# Side-chain substitutions in a minibinder against dynein regulation protein LC7

A phenylalanine on a helix of the bacterial dynein regulation protein LC7 marks the site studied here, forming a hydrophobic patch with two nearby leucines. The starting design is a minibinder of 74 residues in four helices. All structures of the complex are models, and all binding outcomes are predicted from them rather than measured.

Target sequence: MANPQMVMYEEEFTLIQEVVDRLVRDANAKVVFIVDKNGQLIAASGEVAEIDTTSLASLTAGNIAATGGIAKLLRENEFATQFHEGESQNIHIQLVGNRVILVVIFDAKSSLGLVRLRVRKATDELNKIFEDLLNKAREPGNSDSPFGEITDEDIDSLFND

Starting binder sequence: SRLEEYKEALRQAREAERQYKETGSTEKQQELMAYFYEHGMQFLLLLAAIAESPAEKFQIVMKYLVAKIKELSQ

Co-folded model of the target and the binder:
Amino acid sequence: MANPQMVMYEEEFTLIQEVVDRLVRDANAKVVFIVDKNGQLIAASGEVAEIDTTSLASLTAGNIAATGGIAKLLRENEFATQFHEGESQNIHIQLVGNRVILVVIFDAKSSLGLVRLRVRKATDELNKIFEDLLNKAREPGNSDSPFGEITDEDIDSLFND
Amino acid sequence: SRLEEYKEALRQAREAERQYKETGSTEKQQELMAYFYEHGMQFLLLLAAIAESPAEKFQIVMKYLVAKIKELSQ
């Protein structure tokens, strides 16, 4: 058997976590997290112990879906950006490449202007990471690639030990 | 074991794909995503999130799961 180590195909997840970590610092945010459109938390950084990020992720996905419905009624393709201002905390919600939702929670230690600036940079970085990973996943591969072609017979053999 | 967790994930992915193809339902797909989260399979969550359709999601996820199971079986 050739001894291919599985290439570090998971490096993109590390890059995404680094983007989120930098965004917390650069935007002076309390919490930053990424959630998929079904409400599953993908990555988080900041004061995550003080906030129920699991519930927020689910509610945020529901919010984006509802806003998509509003967009449809207005014949708008999407409303990719939302800002909710509270008395003490604010939330910036950004749909990234129609794939994931980036959420930034901040208070008076930051500002909407700074958050918008840093979110734009983070969005550009995230979109590039997503494109690179998706391209790797779509390329025809051999048996050494985690994205090589598979058949039902290949899968069945994994369960017939 | 971690191997058995990935094998279960693959079984669920096949069932989710079958359900989607037969009925258009994404119920088992959502259960699969929860399984990834509960078992710390964050890379699979990412792969599923970036796919452009449910069909692409299943193919990418299952390809990766097969590769991961083979790696762990060495």
């Amino acid at each position: 058997m050739a001894n291919p180590q599985m290439v570090m195909y998971e490096e993109e997840f590390t890059l995404i976590q680094e983007v989120v970590d930098r965004l917390v610092r650069d935007a002076n945010a309390k919490v930053v997290f990424i959630v998929d459109k079904n409400g599953q938390l993908i990555a988080a950084s900041g004061e995550v112990a003080e906030i129920d990020t699991t519930s927020l992720a689910s509610l945020t996905a529901g919010n984006i879906a509802a806003t998509g419905g509003i967009a449809k009624l207005l014949r708008e393709n999407e409303f990719a950006t939302q800002f909710h201002e509270g008395e003490s905390q604010n939330i910036h919600i950004q749909l990234v490449g129609n794939r994931v939702i980036l959420v930034v929670i901040f208070d008076a230690k930051s500002s909407l202007g700074l958050v918008r600036l840093r979110v734009r940079k983070a969005t550009d970085e995230l979109n590039k990471i997503f494109e690179d990973l998706l391209n790797k996943a779509r390329e025809p591969g051999n048996s050494d690639s985690p994205f090589g072609e598979i058949t039902d017979e290949d899968i069945d053999s994994l369960f017939n030990d | 074991s971690r191997l058995e967790e990935y094998k279960e994930a693959l079984r669920q992915a096949r069932e989710a794909e079958r359900q989607y193809k037969e009925t258009g339902s994404t119920e088992k797909q959502q259960e699969l995503m929860a399984y990834f989260y509960e078992h710390g399979m964050q890379f699979l969550l990412l792969l599923a999130a970036i796919a452009e359709s449910p069909a692409e999601k299943f193919q990418i996820v299952m390809k990766y799961l097969v590769a991961k199971i083979k790696e762990l079986s060495q």

Binder helix 3 covers this patch (target Phe130, Leu133 and Leu134) and also reaches target Phe13 and Ile16. Helix 2 meets the target loop around Leu41, while helices 1 and 4 engage the target's C-terminal segment. Each variant is made from and compared with the reference, the best design up to that point.

## 1. L46I/L47F

L46I/L47F ranks about level with the starting design, which remains the reference. In binder helix 3, Ile46 keeps target Phe13, Ile16 and Phe130 and trades Leu133 for Ile42, while binder Phe47 trades target Phe147 for Tyr9. The hydrophobic contacts appear to be redistributed without net gain.

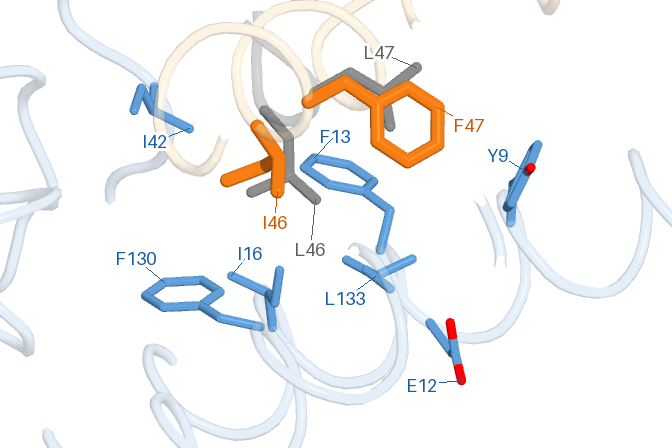
L46I/L47F near target Tyr9, Phe13, Ile16 and Phe130, with old side chains gray, new ones orange and target residues blue. Here and below, any dashes link polar atoms that lie close in one sampled model; the description keeps to bonds found in a majority of the models.

## 2. M33V/I50R

M33V/I50R ranks far worse, and the binder cannot be placed reliably. In the reference, binder Met33 only grazes target Gln40, whereas binder Ile50 sits against target Arg99, Phe130, Leu133 and Leu134. A long cation probably suits this largely nonpolar site poorly, although M33V may contribute.

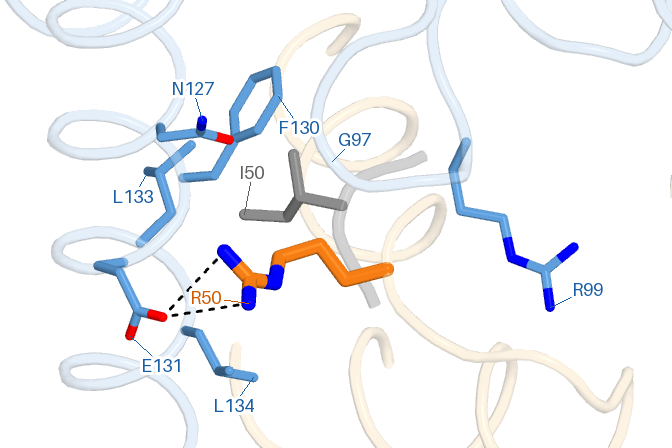
I50R with target Arg99, Phe130, Leu133 and Leu134.

## 3. M33K/F43H

M33K/F43H is computed to be favorable and becomes the reference. On binder helix 2, Lys33 forms a salt bridge with target Asp36 and rests against Gln40. Binder His43 keeps target Glu10 but gives up the phenylalanine's contacts with target Tyr9 and Leu133. The new charge pair is a plausible source of the gain, though neither substitution is tested alone.

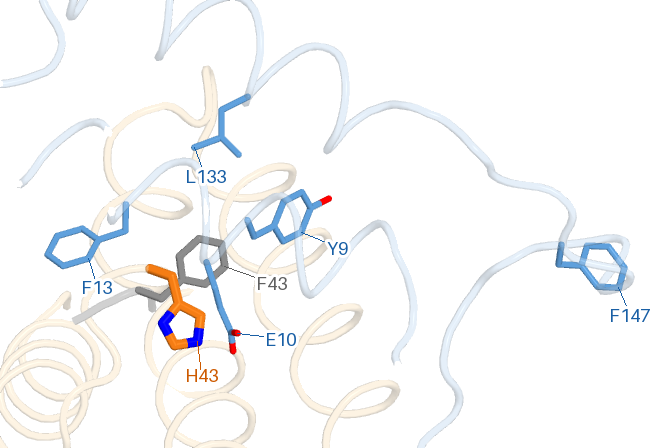
F43H with target Tyr9, Glu10 and Leu133.

## 4. A49Y/K70Y

A49Y/K70Y is computed to be strongly unfavorable, yielding no dependable model of the complex. Binder Ala49 lies just within reach of target Asp36, Ile42, Arg99 and Val100, where a tyrosine ring may not fit. Replacing binder Lys70, which touches target Leu158, could also matter.

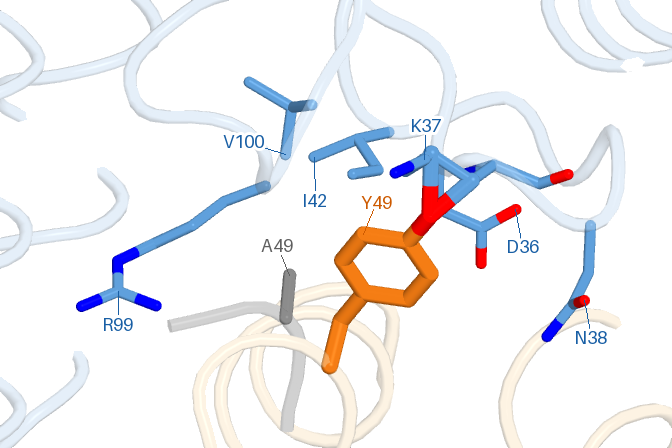
A49Y with target Asp36, Ile42, Arg99 and Val100.

## 5. R14H/K33A

With R14H/K33A, the design ranks far worse. On binder helix 1, Arg14 forms salt bridges with target Asp152 and Asp156, which the shorter, mostly neutral histidine replaces with a hydrogen bond to Asp152. Binder Ala33 loses the bridge to target Asp36. Removing charge pairs at both sites probably explains the drop.

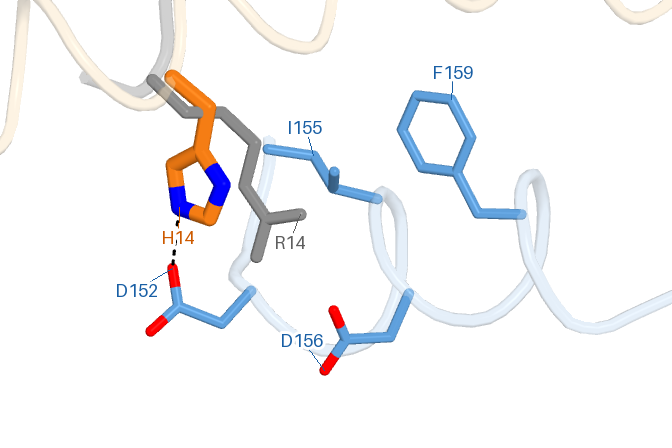
R14H with target Asp152, Ile155 and Asp156.

## 6. R18H/L46F

R18H/L46F ranks worse. Binder position 18 has no persistent target contact with either residue. Binder Phe46 leaves target Leu133 and reaches Ile34, Ile42, Val100 and Leu126. Its wider reach brings no overall benefit, perhaps because the rigid ring fits less comfortably than leucine.

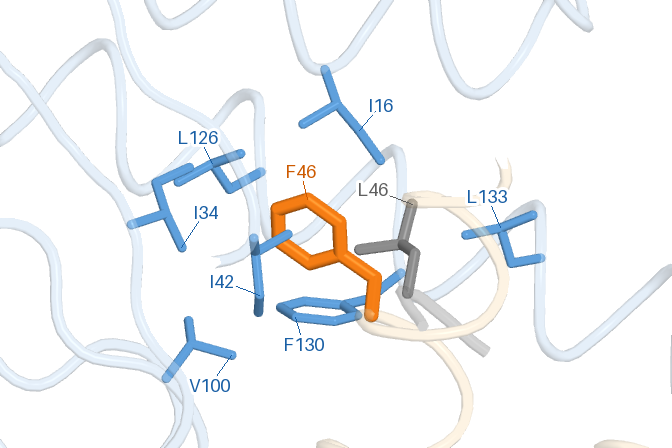
L46F with target Ile16, Ile34, Ile42, Val100, Leu126 and Phe130.

## 7. Y37F/I50V

Y37F/I50V ranks better, and both substitutions are carried forward. Binder Phe37 lacks the tyrosine hydroxyl but still meets target Leu41. The smaller binder Val50 preserves the backbone hydrogen bond to target Arg99 and the contacts with the Phe130 patch. These unchanged contacts do not explain the gain.

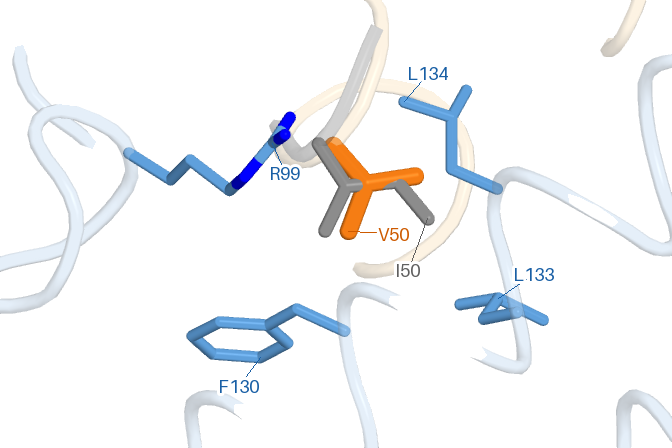
I50V with target Arg99, Phe130, Leu133 and Leu134.

## 8. A51W/Y64F

A51W/Y64F is computed to be unfavorable. Trp51, in a binder loop, lies against target Leu134, Ala137 and Arg138, while binder Glu52 and Glu56 lose their salt bridges to that arginine. Binder Phe64 exchanges target Met6 for Met8. The lost charge pairs may outweigh the added packing.

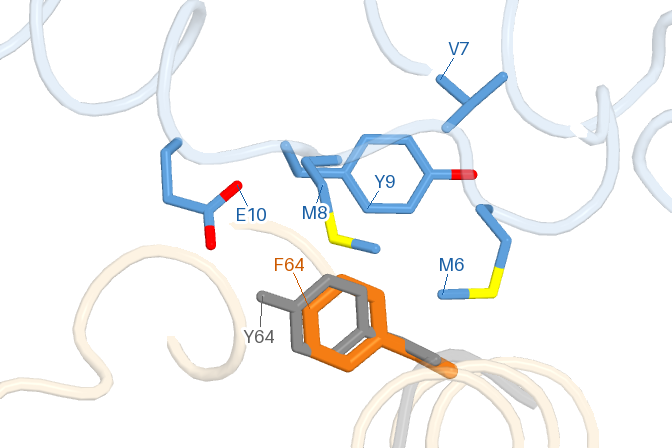
Y64F with target Met6, Met8 and Tyr9.

## 9. F37I/E56L

F37I/E56L ranks far worse than the reference. Binder Ile37 shifts from target Leu41 to Gln40, and Leu56 on binder helix 4 touches target Arg138 without the glutamate's salt bridge. Loss of either the aromatic packing or the charge could be responsible.

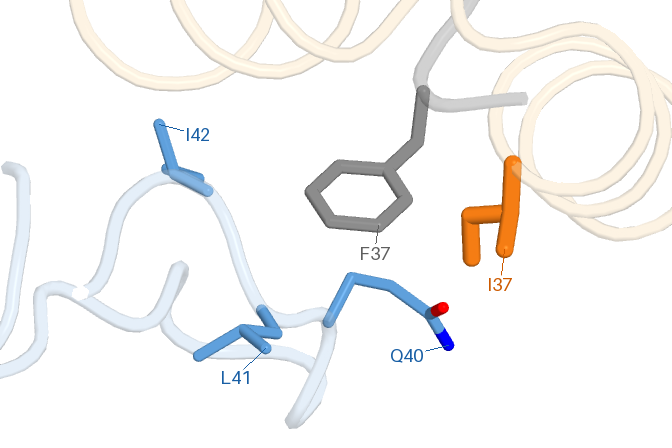
F37I with target Gln40, Leu41 and Ile42.

## 10. I60F

I60F is computed to be favorable and gives the new reference. On binder helix 4, Ile60 reaches only target Ala137, whereas phenylalanine spans Leu134, Ala137 and Arg138. The gain belongs to this substitution alone, probably because the broad ring covers more of the target helix around the small alanine.

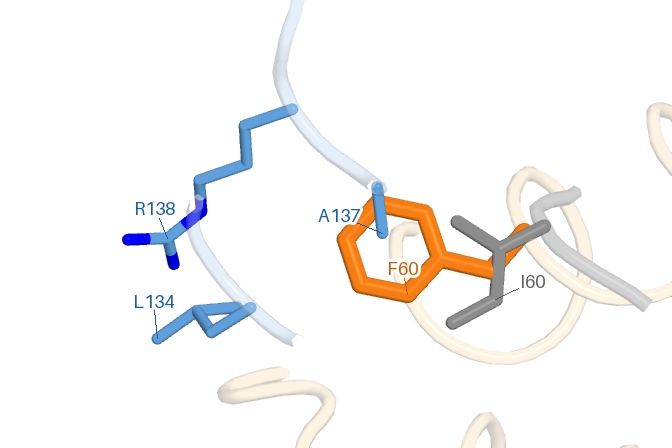
I60F with target Leu134, Ala137 and Arg138.

## 11. L46F/A67R

The L46F/A67R variant ranks worse. Binder Phe46 gains target Ile129, Phe130 and Leu133 but loses Phe13. Binder Arg67 only skims target Met6, against which the alanine sits closely. Phenylalanine may again be too bulky, although the looser methionine contact is another possible cause.

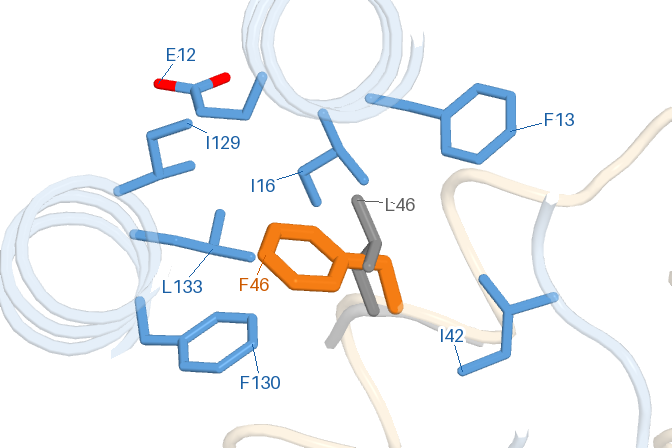
L46F with target Phe13, Ile16, Ile129, Phe130 and Leu133.

## 12. F37S/I69W

F37S/I69W is computed to be unfavorable. Binder Phe37 covers target Leu41 and Ile42, and the small, polar serine largely gives up that coverage. Binder Trp69 retains the contact with target Leu158, making the missing phenyl ring the likelier cause.

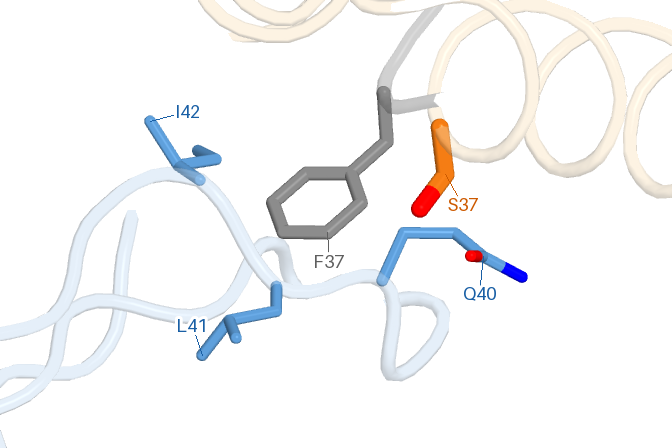
F37S with target Gln40, Leu41 and Ile42.

## 13. L45F/L46A

L45F/L46A ranks far worse. Binder Phe45 loses target Ile42, and binder Ala46 no longer reaches target Ile16. The salt bridge from binder Lys33 to target Asp36 also disappears. Adding bulk at one position while removing it from the next may unsettle helices 2 and 3.

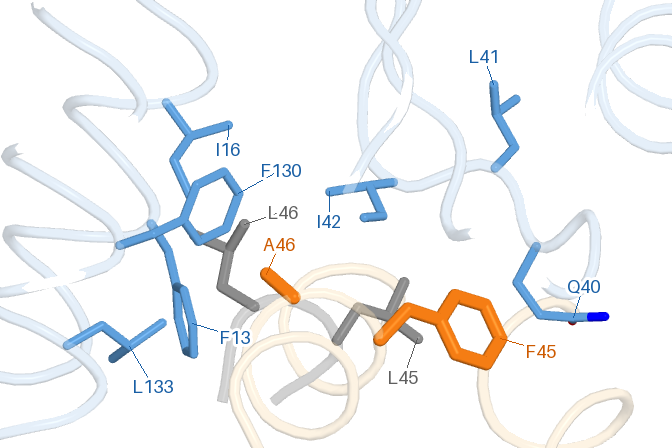
L45F/L46A with target Phe13, Ile16, Gln40 and Ile42.

## 14. Q30H/L47I

Q30H/L47I is computed to be roughly neutral and is not retained. Binder His30 stays peripheral, near target Asn38. Binder Ile47 keeps target Tyr9 and adds Leu133 and Ala137, while binder Val50 loses target Leu134, so the changes may offset each other.

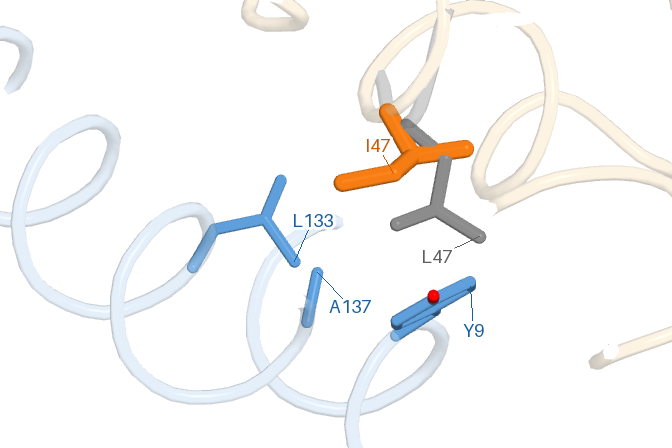
L47I with target Tyr9, Leu133 and Ala137.

## 15. Q30L/A34Y

With Q30L/A34Y, the design ranks worse. On binder helix 2, Leu30 makes firmer contact with target Asn38, while binder Tyr34, like the alanine, only brushes target Gln40. The contacts offer no clear explanation, though these polar amides may offer little to hydrophobic bulk.

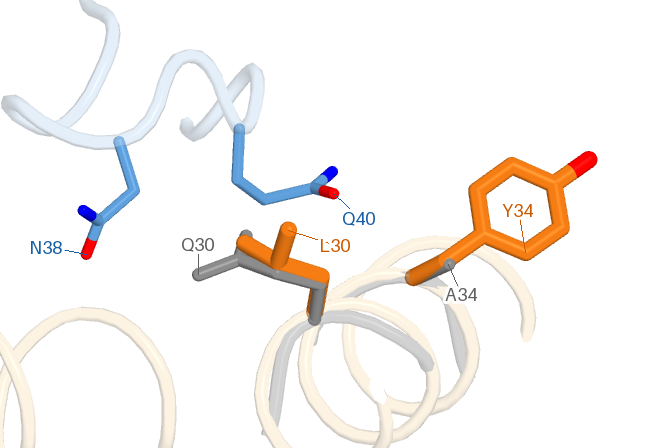
Q30L/A34Y with target Asn38 and Gln40.

## 16. L10E/R11Q

L10E/R11Q is computed to be strongly unfavorable. Binder Leu10 lies against target Ile155 and Phe159, and binder Arg11 also meets that ring. These contacts largely vanish, as does the bridge from binder Arg14 to target Asp156. A carboxylate probably suits this hydrophobic surface, bordered by aspartates, poorly.

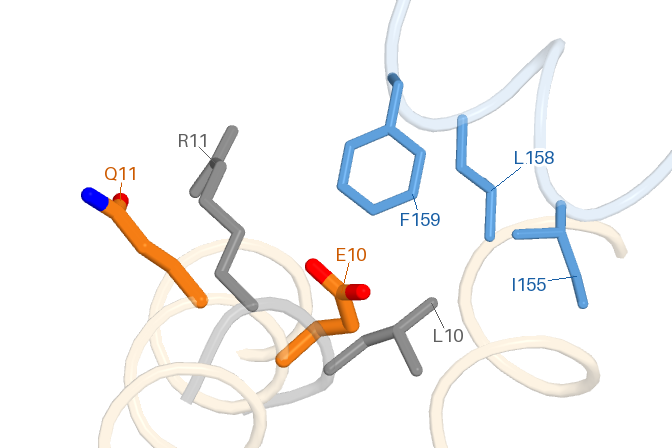
L10E/R11Q with target Ile155, Leu158 and Phe159.

## 17. L45F/A49L

L45F/A49L ranks worse. Binder Phe45 adds target Asp36 to its contacts, and binder Leu49 settles against target Val100 and Phe130. Meanwhile, binder Phe37 leaves target Leu41 for Phe13 and Gln40, suggesting that the extra volume on helix 3 displaces neighboring packing.

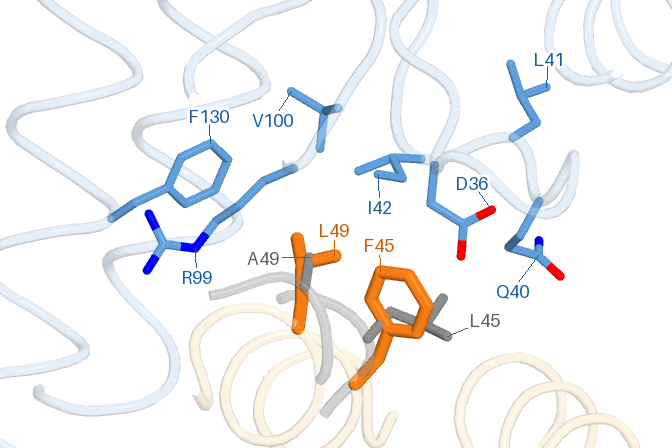
L45F/A49L with target Asp36, Gln40, Ile42, Val100 and Phe130.

## 18. R11K/L47F

R11K/L47F is computed to be unfavorable. Binder Lys11 keeps target Phe159, while binder Phe47 retains target Tyr9 and adds Ala137. Binder His43 loses target Tyr9, but the contacts do not clearly explain the result, particularly as L47F is also part of the neutral variant 1.

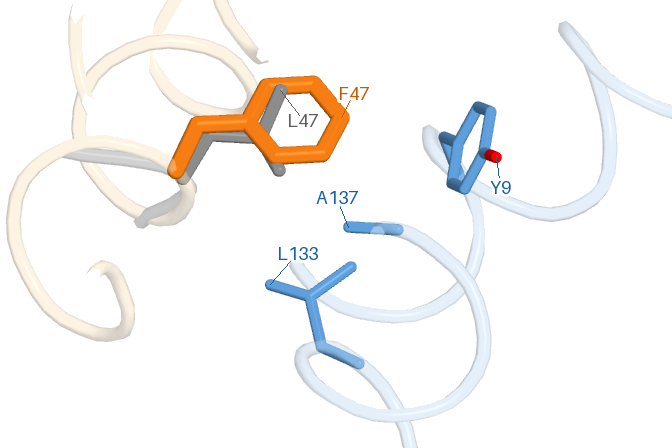
L47F with target Tyr9, Leu133 and Ala137.

## 19. R11K/L46D

R11K/L46D ranks far worse. Binder Lys11 again keeps target Phe159, and binder Asp46 stays against target Phe13 and Ile16, while binder His43 and Leu47 both lose target Tyr9. Removing water from a carboxylate between nonpolar side chains is probably costly, even though its contacts persist.

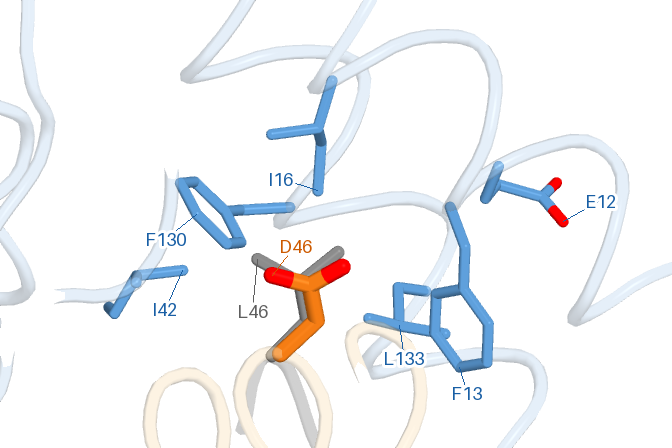
L46D with target Glu12, Phe13, Ile16 and Phe130.

## Final design and target preferences

The best design is variant 10, which carries M33K/Y37F/F43H/I50V/I60F. It ranks far better than the starting design, and its interface is predicted with confidence.

Final binder sequence: SRLEEYKEALRQAREAERQYKETGSTEKQQELKAYFFEHGMQHLLLLAAVAESPAEKFQFVMKYLVAKIKELSQ

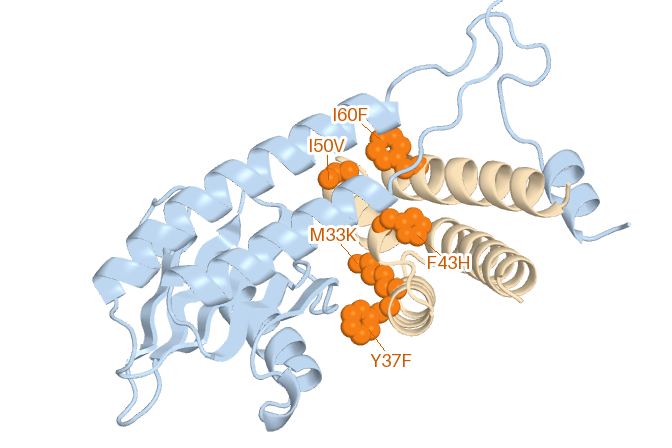
The final complex, with the target pale blue, the binder pale orange and side chains that differ from the start as orange spheres.

The predictions favor a hydrophobic center bordered by complementary charges, although most preferences are inferred from paired substitutions. On binder helix 3, they favor medium-sized aliphatic residues: Leu45 against target Gln40 and Ile42, Leu46 against target Phe13 and Ile16, leucine or isoleucine at 47 against target Tyr9, and Val50 on the target's Phe130 patch. Phenylalanine suits binder position 37, beside target Leu41 and Ile42, and position 60, over target Leu134, Ala137 and Arg138. Binder Leu10 supplies a nonpolar partner for target Ile155 and Phe159.

Around this center, the favored designs pair binder Arg14 with target Asp152 and Asp156, binder Lys33 with target Asp36, binder Glu52 with target Arg99 and Arg138, and binder Glu56 with target Arg138. The predictions disfavor variants that break these pairs, place charge at binder positions 10, 46 or 50, remove the ring at 37, shrink 46 to alanine, or add bulk at 45, 46, 49 or 51.